# A minibinder against molybdenum cofactor guanylyltransferase

The surface this binder covers consists of an exposed β-strand, a neighbouring helix and the loops beside them, with nonpolar side chains interspersed among acidic ones. It belongs to molybdenum cofactor guanylyltransferase from a Xanthomonadales bacterium. All structures and binding outcomes here come from computation, and none has been measured.

Target sequence: MQMNTGKPAGVILAGGQSRRMGVKRKAFLELGGRTLLARVIDILRPGVEPLLLSSETATDDFNDYGLPVIADLVPRFSGPLGGLYSALEHLSGAGFDGGLVLCPCDAPFVPDNLVQVLLDAGQDDRTKPVVVSYQGVLQPTFTLWQGSHLPLIREAVLDRGLGGLKQMLSLMPHTVVEWIPTEPSPFFNINTPADLEAATLWLDRTGA

Starting binder: MEELLRKIKEALKDLKEGEKRIVSAPISPSELTEEDKRRIVEETGFAFRIKDASKGKNPYIQIFANGKNKELQ

A model of the two together, with the target as the first chain:
């Protein structure tokens, strides 16, 4: 693996089932003929190297996407922080020393400049993670982390059993980048059938 | 421009002395007039970094606000 390629790694939080929505996984829900995961991959891939998928358990469900899947190292305390932890351990073990951009799979309107905005916001102080804020609300699944954060995250996950990204951010200094509102809301997550319908209506209105 | 400036001011309205905040605003640097830049400076105590996402469709600027960086005020 090349050190210091100039690009951060990308990690998409792809795990979990969505039984309420009639699909095996939320990542495979379709919006405008494309899966949510495919949409996020297309946005992130140009700006990251490598691009990894995070899943709570080992699985072949993502084989068609041709991306490495990192299973949670500590499934018992799983949550998005566990996925971040497992990805950082994987990247550290591979000798990767760059940043890590975290992104959920259920945000189909994620901006194509997310990676660059996060890198620019963090360039003056690499000791801190960077987190997006939107209309004053932190968006913890849209973050930039560094390998140097692994020891504190490892302690939080393994010794304290923390699973939440917002909890992790509250334990350490972090840089906030406030994202000026645009349409559609770029950090809108799809969690319910109503969310999917709203996203579909917006997509039809804009032709995106 | 007036709507964008209003949004930037809202994002910075509660910034305290010594506090740092970064605002990412969706406008091309080439669309900013000198008056626009002056108004942004007057409403913030800013470090101003311009970014053009030439491979993306969403150009932006970043405003680095810091209570100690009010050198233009």

The binder has 73 residues, and every residue mentioned with a number above 100 belongs to the target. Its first strand pairs with the target's Glu178 and Ile180 through backbone hydrogen bonds, while its other strands face the helix carrying Val117, Asp120 and Ala121. Each mutant is made from, and compared with, the best design so far, initially the starting binder.

## Ala25 to Ile, Pro26 to Ala, Arg49 to Gly

Ala25 grazes the target's Ile180, Pro26 rests against Ile180 and Thr182, and Arg49 forms a salt bridge with Asp124. What happens when all three change?

The mutations are predicted to destabilize the complex severely, leaving no reliable binding pose, and are dropped. Glycine cannot keep the salt bridge and alanine lacks proline's rigidity, but their effects cannot be separated.

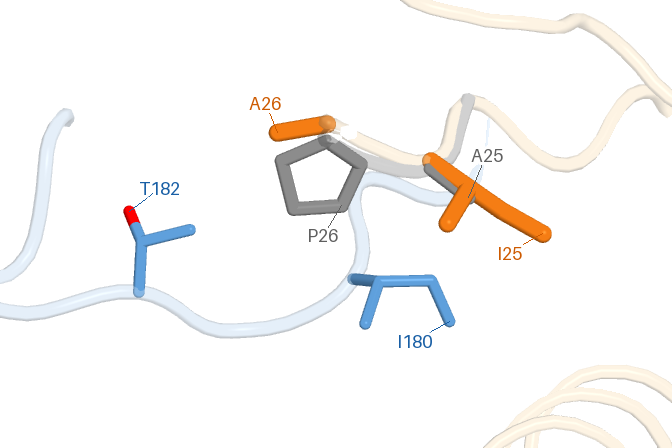
Pro26 to Ala and Ala25 to Ile near Ile180 and Thr182, with old side chains gray, new ones orange and target residues blue. Only one of the repeated predictions is pictured each time, with dashes for its possible hydrogen bonds; the text counts only contacts that most of the models share.

## Ile22 to Val

Ile22, in the first strand, lies against the target's Ala121 and Val177 and shares a backbone hydrogen bond with Glu178. What does removing one carbon do?

It is predicted to stabilize the complex, and this mutant becomes the best design so far. Val22 keeps those contacts and adds a backbone hydrogen bond with Val176. The shorter side chain probably lets the strands pair more closely.

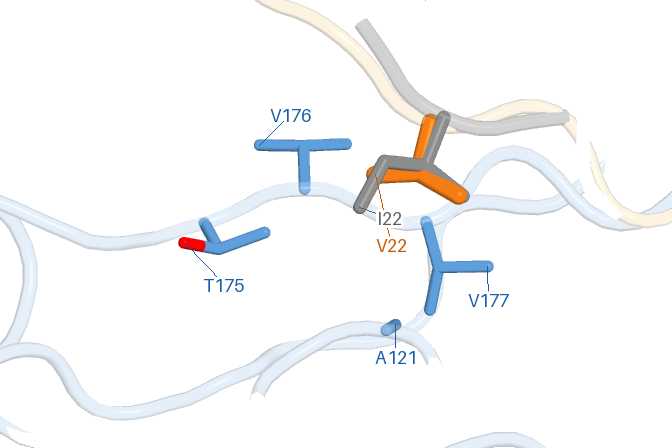
Ile22 to Val with the target's Ala121, Thr175, Val176 and Val177.

## Arg49 to Lys

Arg49 reaches from the second strand to the target's Asp124. How does another positive residue compare?

Predicted stability is about the same, so arginine stays. Lysine also forms the salt bridge, suggesting that either long, basic side chain serves.

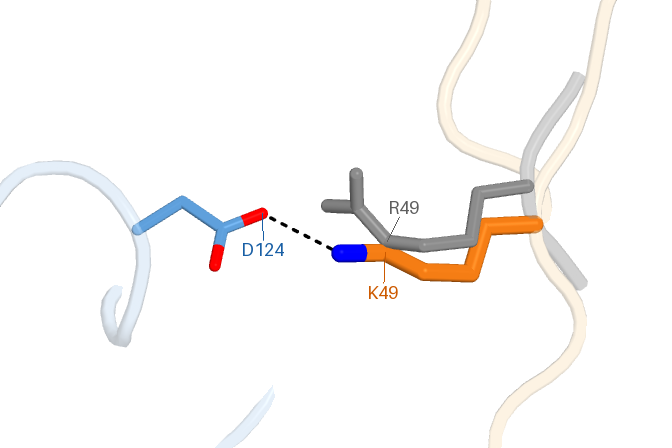
Arg49 to Lys beside the target's Asp124.

## Phe64 to Ile

Phe64, in the third strand, brushes the target's Asp120, Ala121 and Asp124. Does its ring matter?

The swap is predicted to leave stability essentially unchanged and is not kept. Ile64 only grazes Asp124, so the ring's light contacts apparently contribute little.

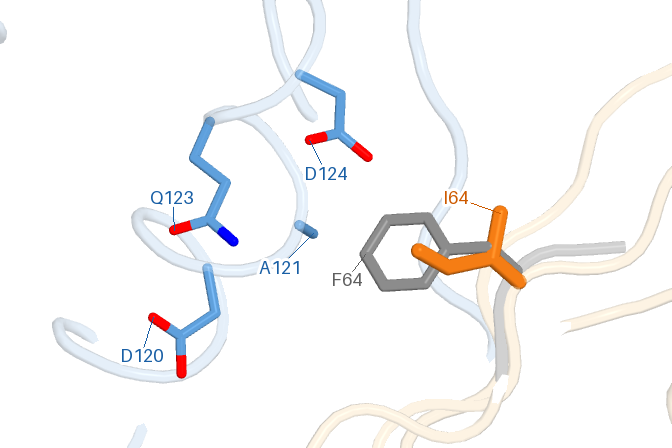
Phe64 to Ile near the target's Asp120, Ala121, Gln123 and Asp124.

## Ala11 to Phe, Pro26 to Leu, Phe64 to Trp

Ala11, in the first helix, meets the target's Glu178. Pro26 contacts Ile180 and Thr182, and Phe64 skims the target helix. How do three larger residues fare?

A large destabilization is predicted, with no dependable pose, and the mutant is discarded. Crowding is plausible, though its source is unclear.

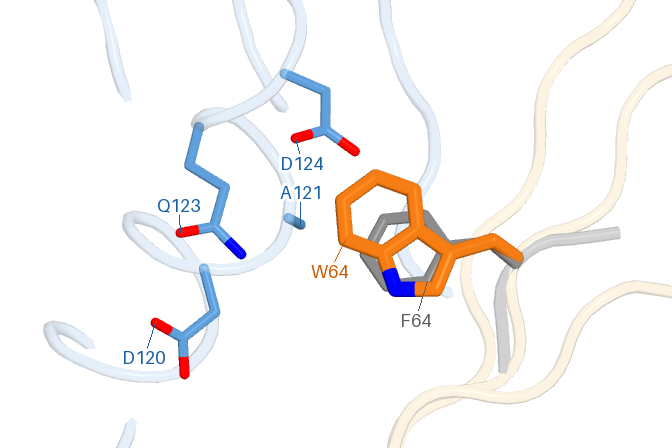
Phe64 to Trp near the target's Asp120, Ala121, Gln123 and Asp124.

## Ala11 to Lys, Gln62 to Phe, Phe64 to Gln

Ala11 touches the target's Glu178, and Phe64 lies loosely over the helix. Gln62, in the third strand, hydrogen-bonds to the backbone of Val117 and Ala121 and leans on Asp120 and Ala121. What follows from rearranging polar and nonpolar groups here?

This combination is predicted to destabilize the complex greatly and is set aside. No pose is convincing. Phenylalanine cannot make glutamine's hydrogen bonds, but the other mutations may also contribute.

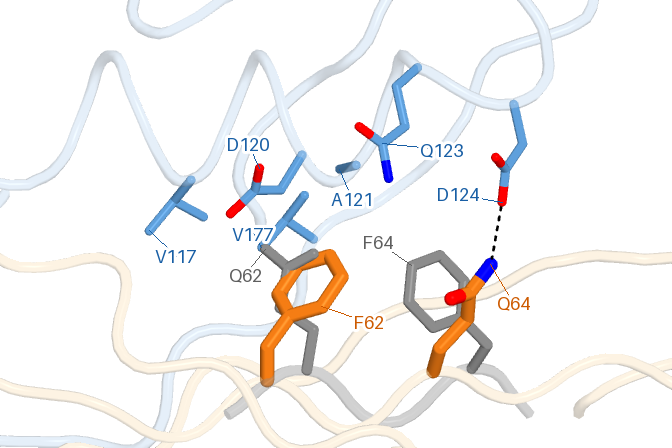
Gln62 to Phe and Phe64 to Gln with the target's Val117, Asp120, Ala121, Gln123, Asp124 and Val177.

## Val23 to Ala, Ala25 to Asp, Tyr60 to Ile

Val23 presses against the target's Ile180, which Ala25 just reaches. Tyr60, in a loop, covers Asn113, Gln116 and Val117, hydrogen-bonding to Asp120 and the backbone of the latter two. What is the combined effect?

The complex is predicted to be far less stable, with its arrangement uncertain, so nothing is kept. Lost tyrosine bonds, reduced packing and a charge beside nonpolar Ile180 are all possible causes.

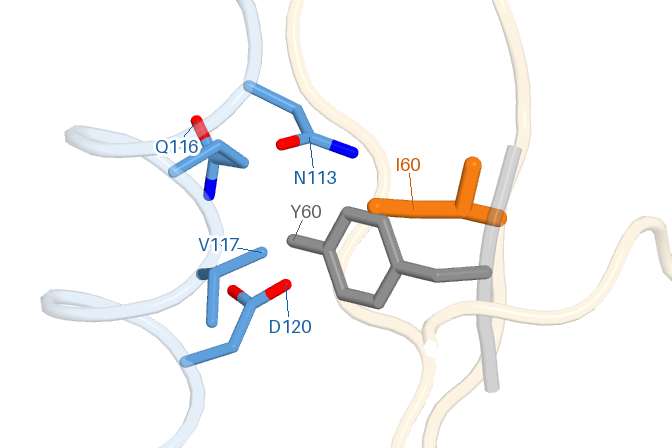
Tyr60 to Ile, overlaid on the earlier design's pose, with the target's Asn113, Gln116, Val117 and Asp120.

## Arg21 to Asn, Val23 to Ala, Ala25 to Ile

These residues share one face of the first strand. Arg21 lightly touches the target's Val176 and Glu178, while Val23 and, faintly, Ala25 meet Ile180. What does reshaping this face do?

It is predicted to destabilize the complex sharply, without a credible pose, and is rejected. Asparagine and alanine favor strands less than the residues they replace, which might loosen the pairing.

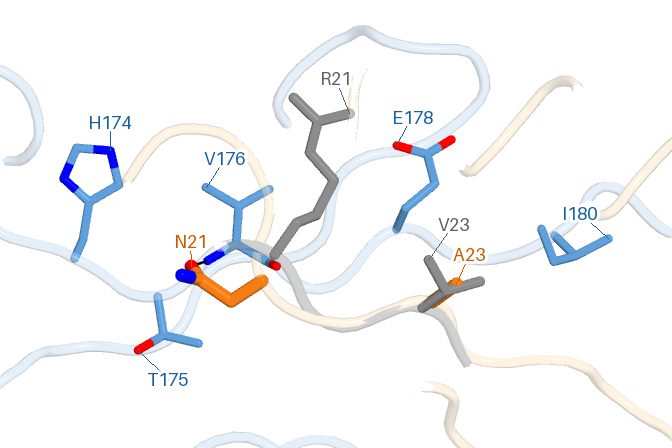
Arg21 to Asn and Val23 to Ala along the target's His174, Thr175, Val176, Glu178 and Ile180.

## Ala11 to His

Ala11 sits against the target's Glu178. What does a histidine ring do there?

The mutation is predicted to destabilize the complex, so alanine remains. His11 still touches Glu178, and the contacts do not explain the loss. Limited room would fit both this result and the earlier mutants containing Phe11 or Lys11.

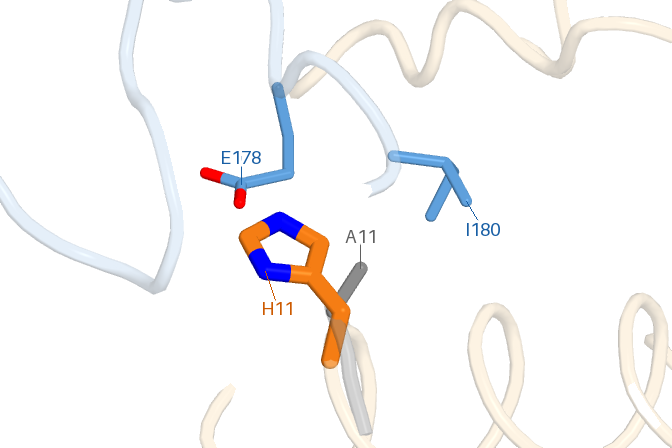
Ala11 to His near the target's Glu178 and Ile180.

## Gln62 to Lys

Gln62 bonds to the backbone of the target's Val117 and Ala121, right beside Asp120. How does a positive charge fare?

Lysine is predicted to destabilize the complex drastically and is not adopted. No trustworthy pose emerges. Despite the nearby acid, a longer, charged side chain may fit poorly so close to the helix.

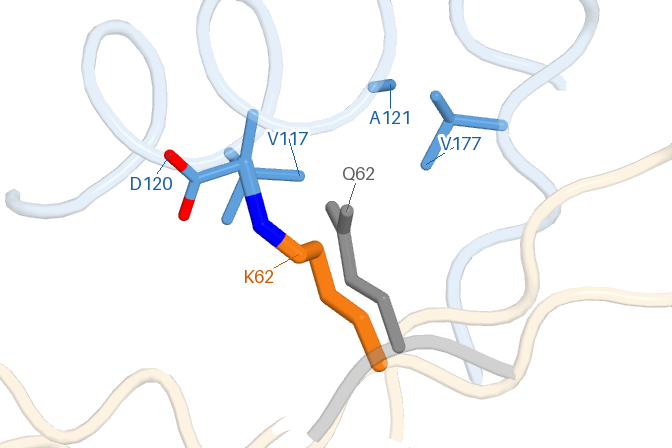
Gln62 to Lys with the target's Val117, Asp120, Ala121 and Val177.

## Lys7 to Glu, Ser24 to Val, Glu71 to Val

Lys7, in the first helix, lies on the target's Ile180. Ser24 pairs through its backbone with Glu178 and Ile180, and Glu71, in a loop, has no lasting target contact. What do these mutations do together?

They are predicted to stabilize the complex, and all three enter the best design so far. Val24 keeps the pairing and nestles against Val117 and Trp179, Glu7 still touches Ile180, and Val71 stays clear. The binder's Ala53 gains a backbone hydrogen bond to Asn113, and Lys55 meets Asp112 and Asn113, while Asn58 loses its bond to Asn113 and Tyr60 leaves Gln116. A nonpolar, strand-favoring valine at 24 is a plausible cause, but is not tested alone.

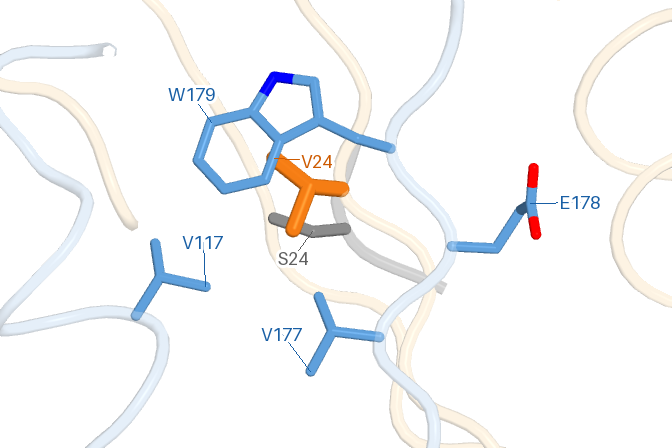
Ser24 to Val with the target's Val117, Val177, Glu178 and Trp179.

## Arg21 to Asn, Val22 to Ala, Gln62 to Arg

Arg21 skims the target's Val176 and Glu178. Val22 pairs with both and contacts Ala121 and Val177, while Gln62 now touches Val117 and hydrogen-bonds to Asp120. How does this set compare?

Predicted stability falls steeply, no pose is well defined, and the set is dropped. Arg62 may share lysine's difficulty, and Ala22 may leave a gap.

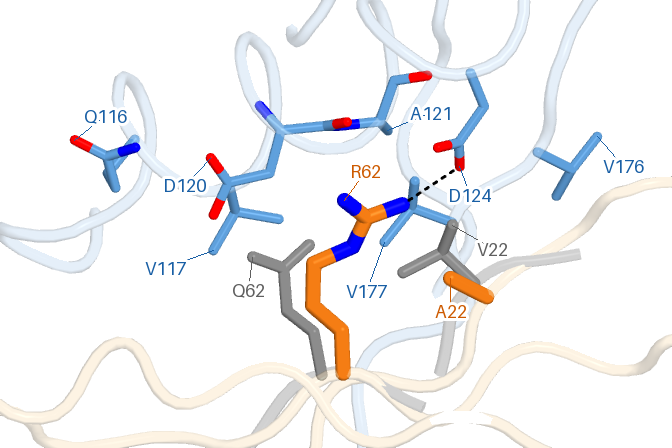
Gln62 to Arg and Val22 to Ala with the target's Gln116, Val117, Asp120, Ala121, Asp124, Val176 and Val177.

## Pro26 to Glu

Pro26, just beyond the first strand, rests on the target's Ile180 and Thr182. What does a flexible acid do here?

It is predicted to destabilize the complex, and proline is retained. Glu26 instead hydrogen-bonds to Asn113 and Trp179 and lies against the latter. Small contacts appear elsewhere, but the binder's Ala53 and Lys55 lose theirs. The new bonds apparently do not repay the lost packing and loop contacts.

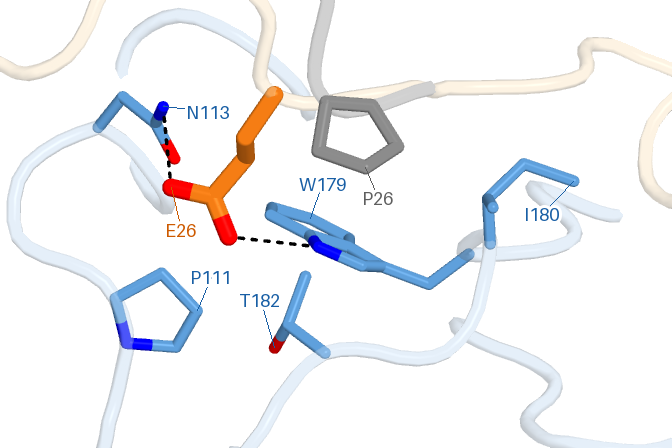
Pro26 to Glu with the target's Pro111, Asn113, Trp179, Ile180 and Thr182.

## Glu7 to Arg, Lys20 to Leu, Lys55 to Ile

Glu7 touches the target's Ile180, Lys20 in the first strand has no persistent contact, and Lys55 lies against Asp112 and Asn113. What happens when these charges change?

Little change in stability is predicted, so the mutant is not kept. Arg7 and Ile55 preserve the old contacts, suggesting that charge matters little there. Leu20 reaches Asp124 and Thr175, and the binder's Arg21 settles on Val176, without net benefit.

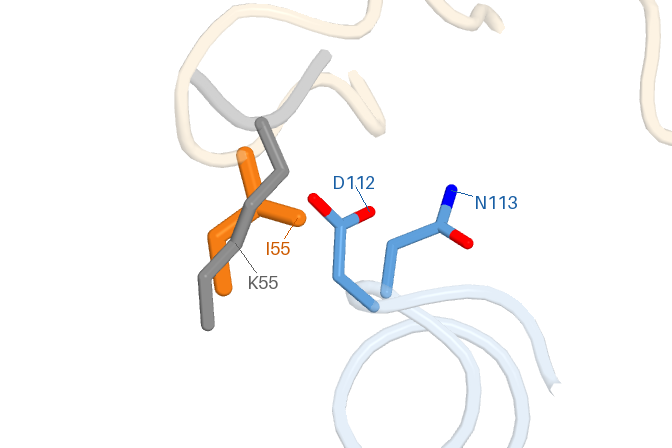
Lys55 to Ile beside the target's Asp112 and Asn113.

## Glu7 to Tyr, Lys20 to Leu, Asn69 to Asp

Glu7 meets the target's Ile180, whereas Lys20 and the loop residue Asn69 make no steady contact. How does this trio perform?

It is predicted to stabilize the complex and becomes the best design so far. Tyr7 spans Ile180 and Pro181, Leu20 touches Thr175, and Arg21 again meets Val176; Asp69 stays away from the target. Broader nonpolar coverage may help, although Leu20 also appears in the preceding neutral mutant.

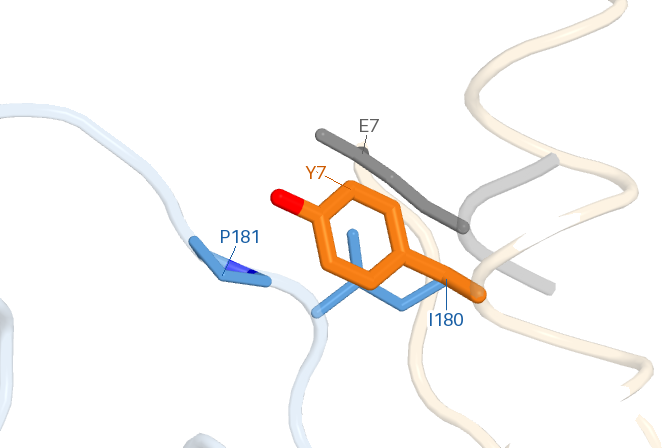
Glu7 to Tyr near the target's Ile180 and Pro181.

## Tyr7 to Glu, Lys16 to Glu, Gln62 to Ser

Tyr7 covers the target's Ile180 and Pro181, Lys16 sits in a loop without steady contact, and Gln62 touches Val117 and bonds to Asp120. What is the result of replacing them?

The complex is predicted to be about as stable, and the mutations are not retained. Glu7 keeps only Ile180, Glu16 contacts nothing steadily, and Ser62 merely grazes Val117, on which the binder's Val24 now rests. Unless the effects cancel, neither Tyr7 nor Gln62's hydrogen bond is essential.

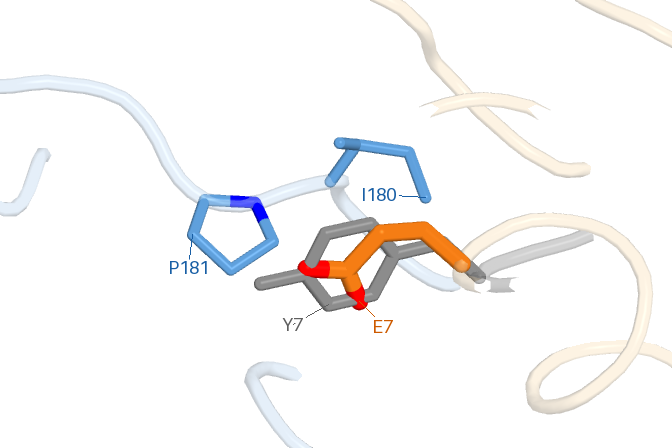
Tyr7 to Glu near the target's Ile180 and Pro181.

## Lys70 to Arg

Lys70 sits in a loop with no regular target contact. Does arginine make a difference?

Predicted stability holds level, and lysine stays. Arg70 likewise finds no partner, which probably explains the result.

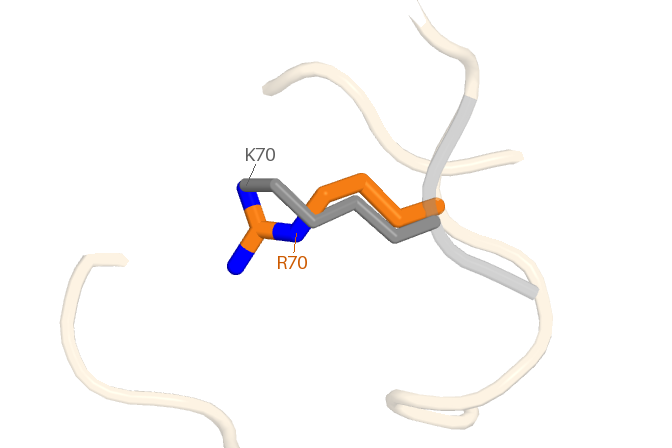
Lys70 to Arg, with no target residue close enough to draw.

## What this target wants

The best design overall carries Tyr7, Leu20, Val22, Val24, Asp69 and Val71, and is predicted to form a much more stable complex than the starting binder.

Final binder: MEELLRYIKEALKDLKEGELRVVVAPISPSELTEEDKRRIVEETGFAFRIKDASKGKNPYIQIFANGKDKVLQ

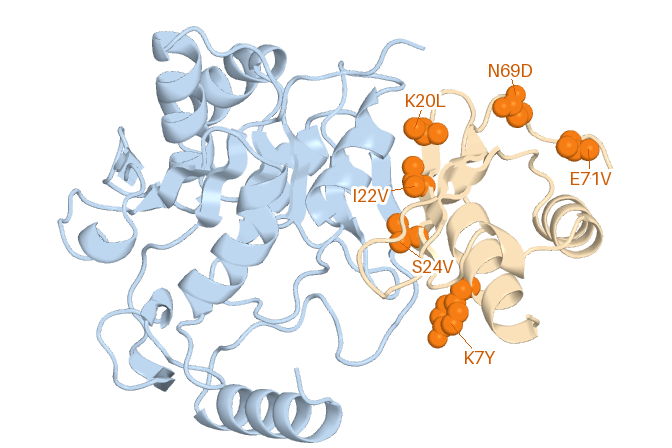
The final complex, with the target pale blue, the binder pale orange and side chains that differ from the start as orange spheres.

The predictions favor a binder strand paired with the target's Val176, Glu178 and Ile180. Valine at binder position 22, against Ala121 and Val177, has the clearest support. Val24 against Trp179, Tyr7 over Ile180 and Pro181, and Leu20 beside Thr175 belong to favorable combinations, but their individual contributions are unresolved.

Around that strand, the predictions favor small alanine at 11 and proline at 26, with arginine or lysine at 49 facing Asp124. Position 62 suits glutamine and appears to tolerate serine, while 64 accepts phenylalanine or isoleucine. Val23 on Ile180 and Tyr60 on Asn113 and Trp179 are sensible to preserve, though neither is changed alone.

The predictions argue most directly against histidine at 11, glutamate at 26 and lysine at 62. Other large residues at 11 and 62, and alanine at 22 or 23, appear only in strongly unfavorable combinations and warrant caution.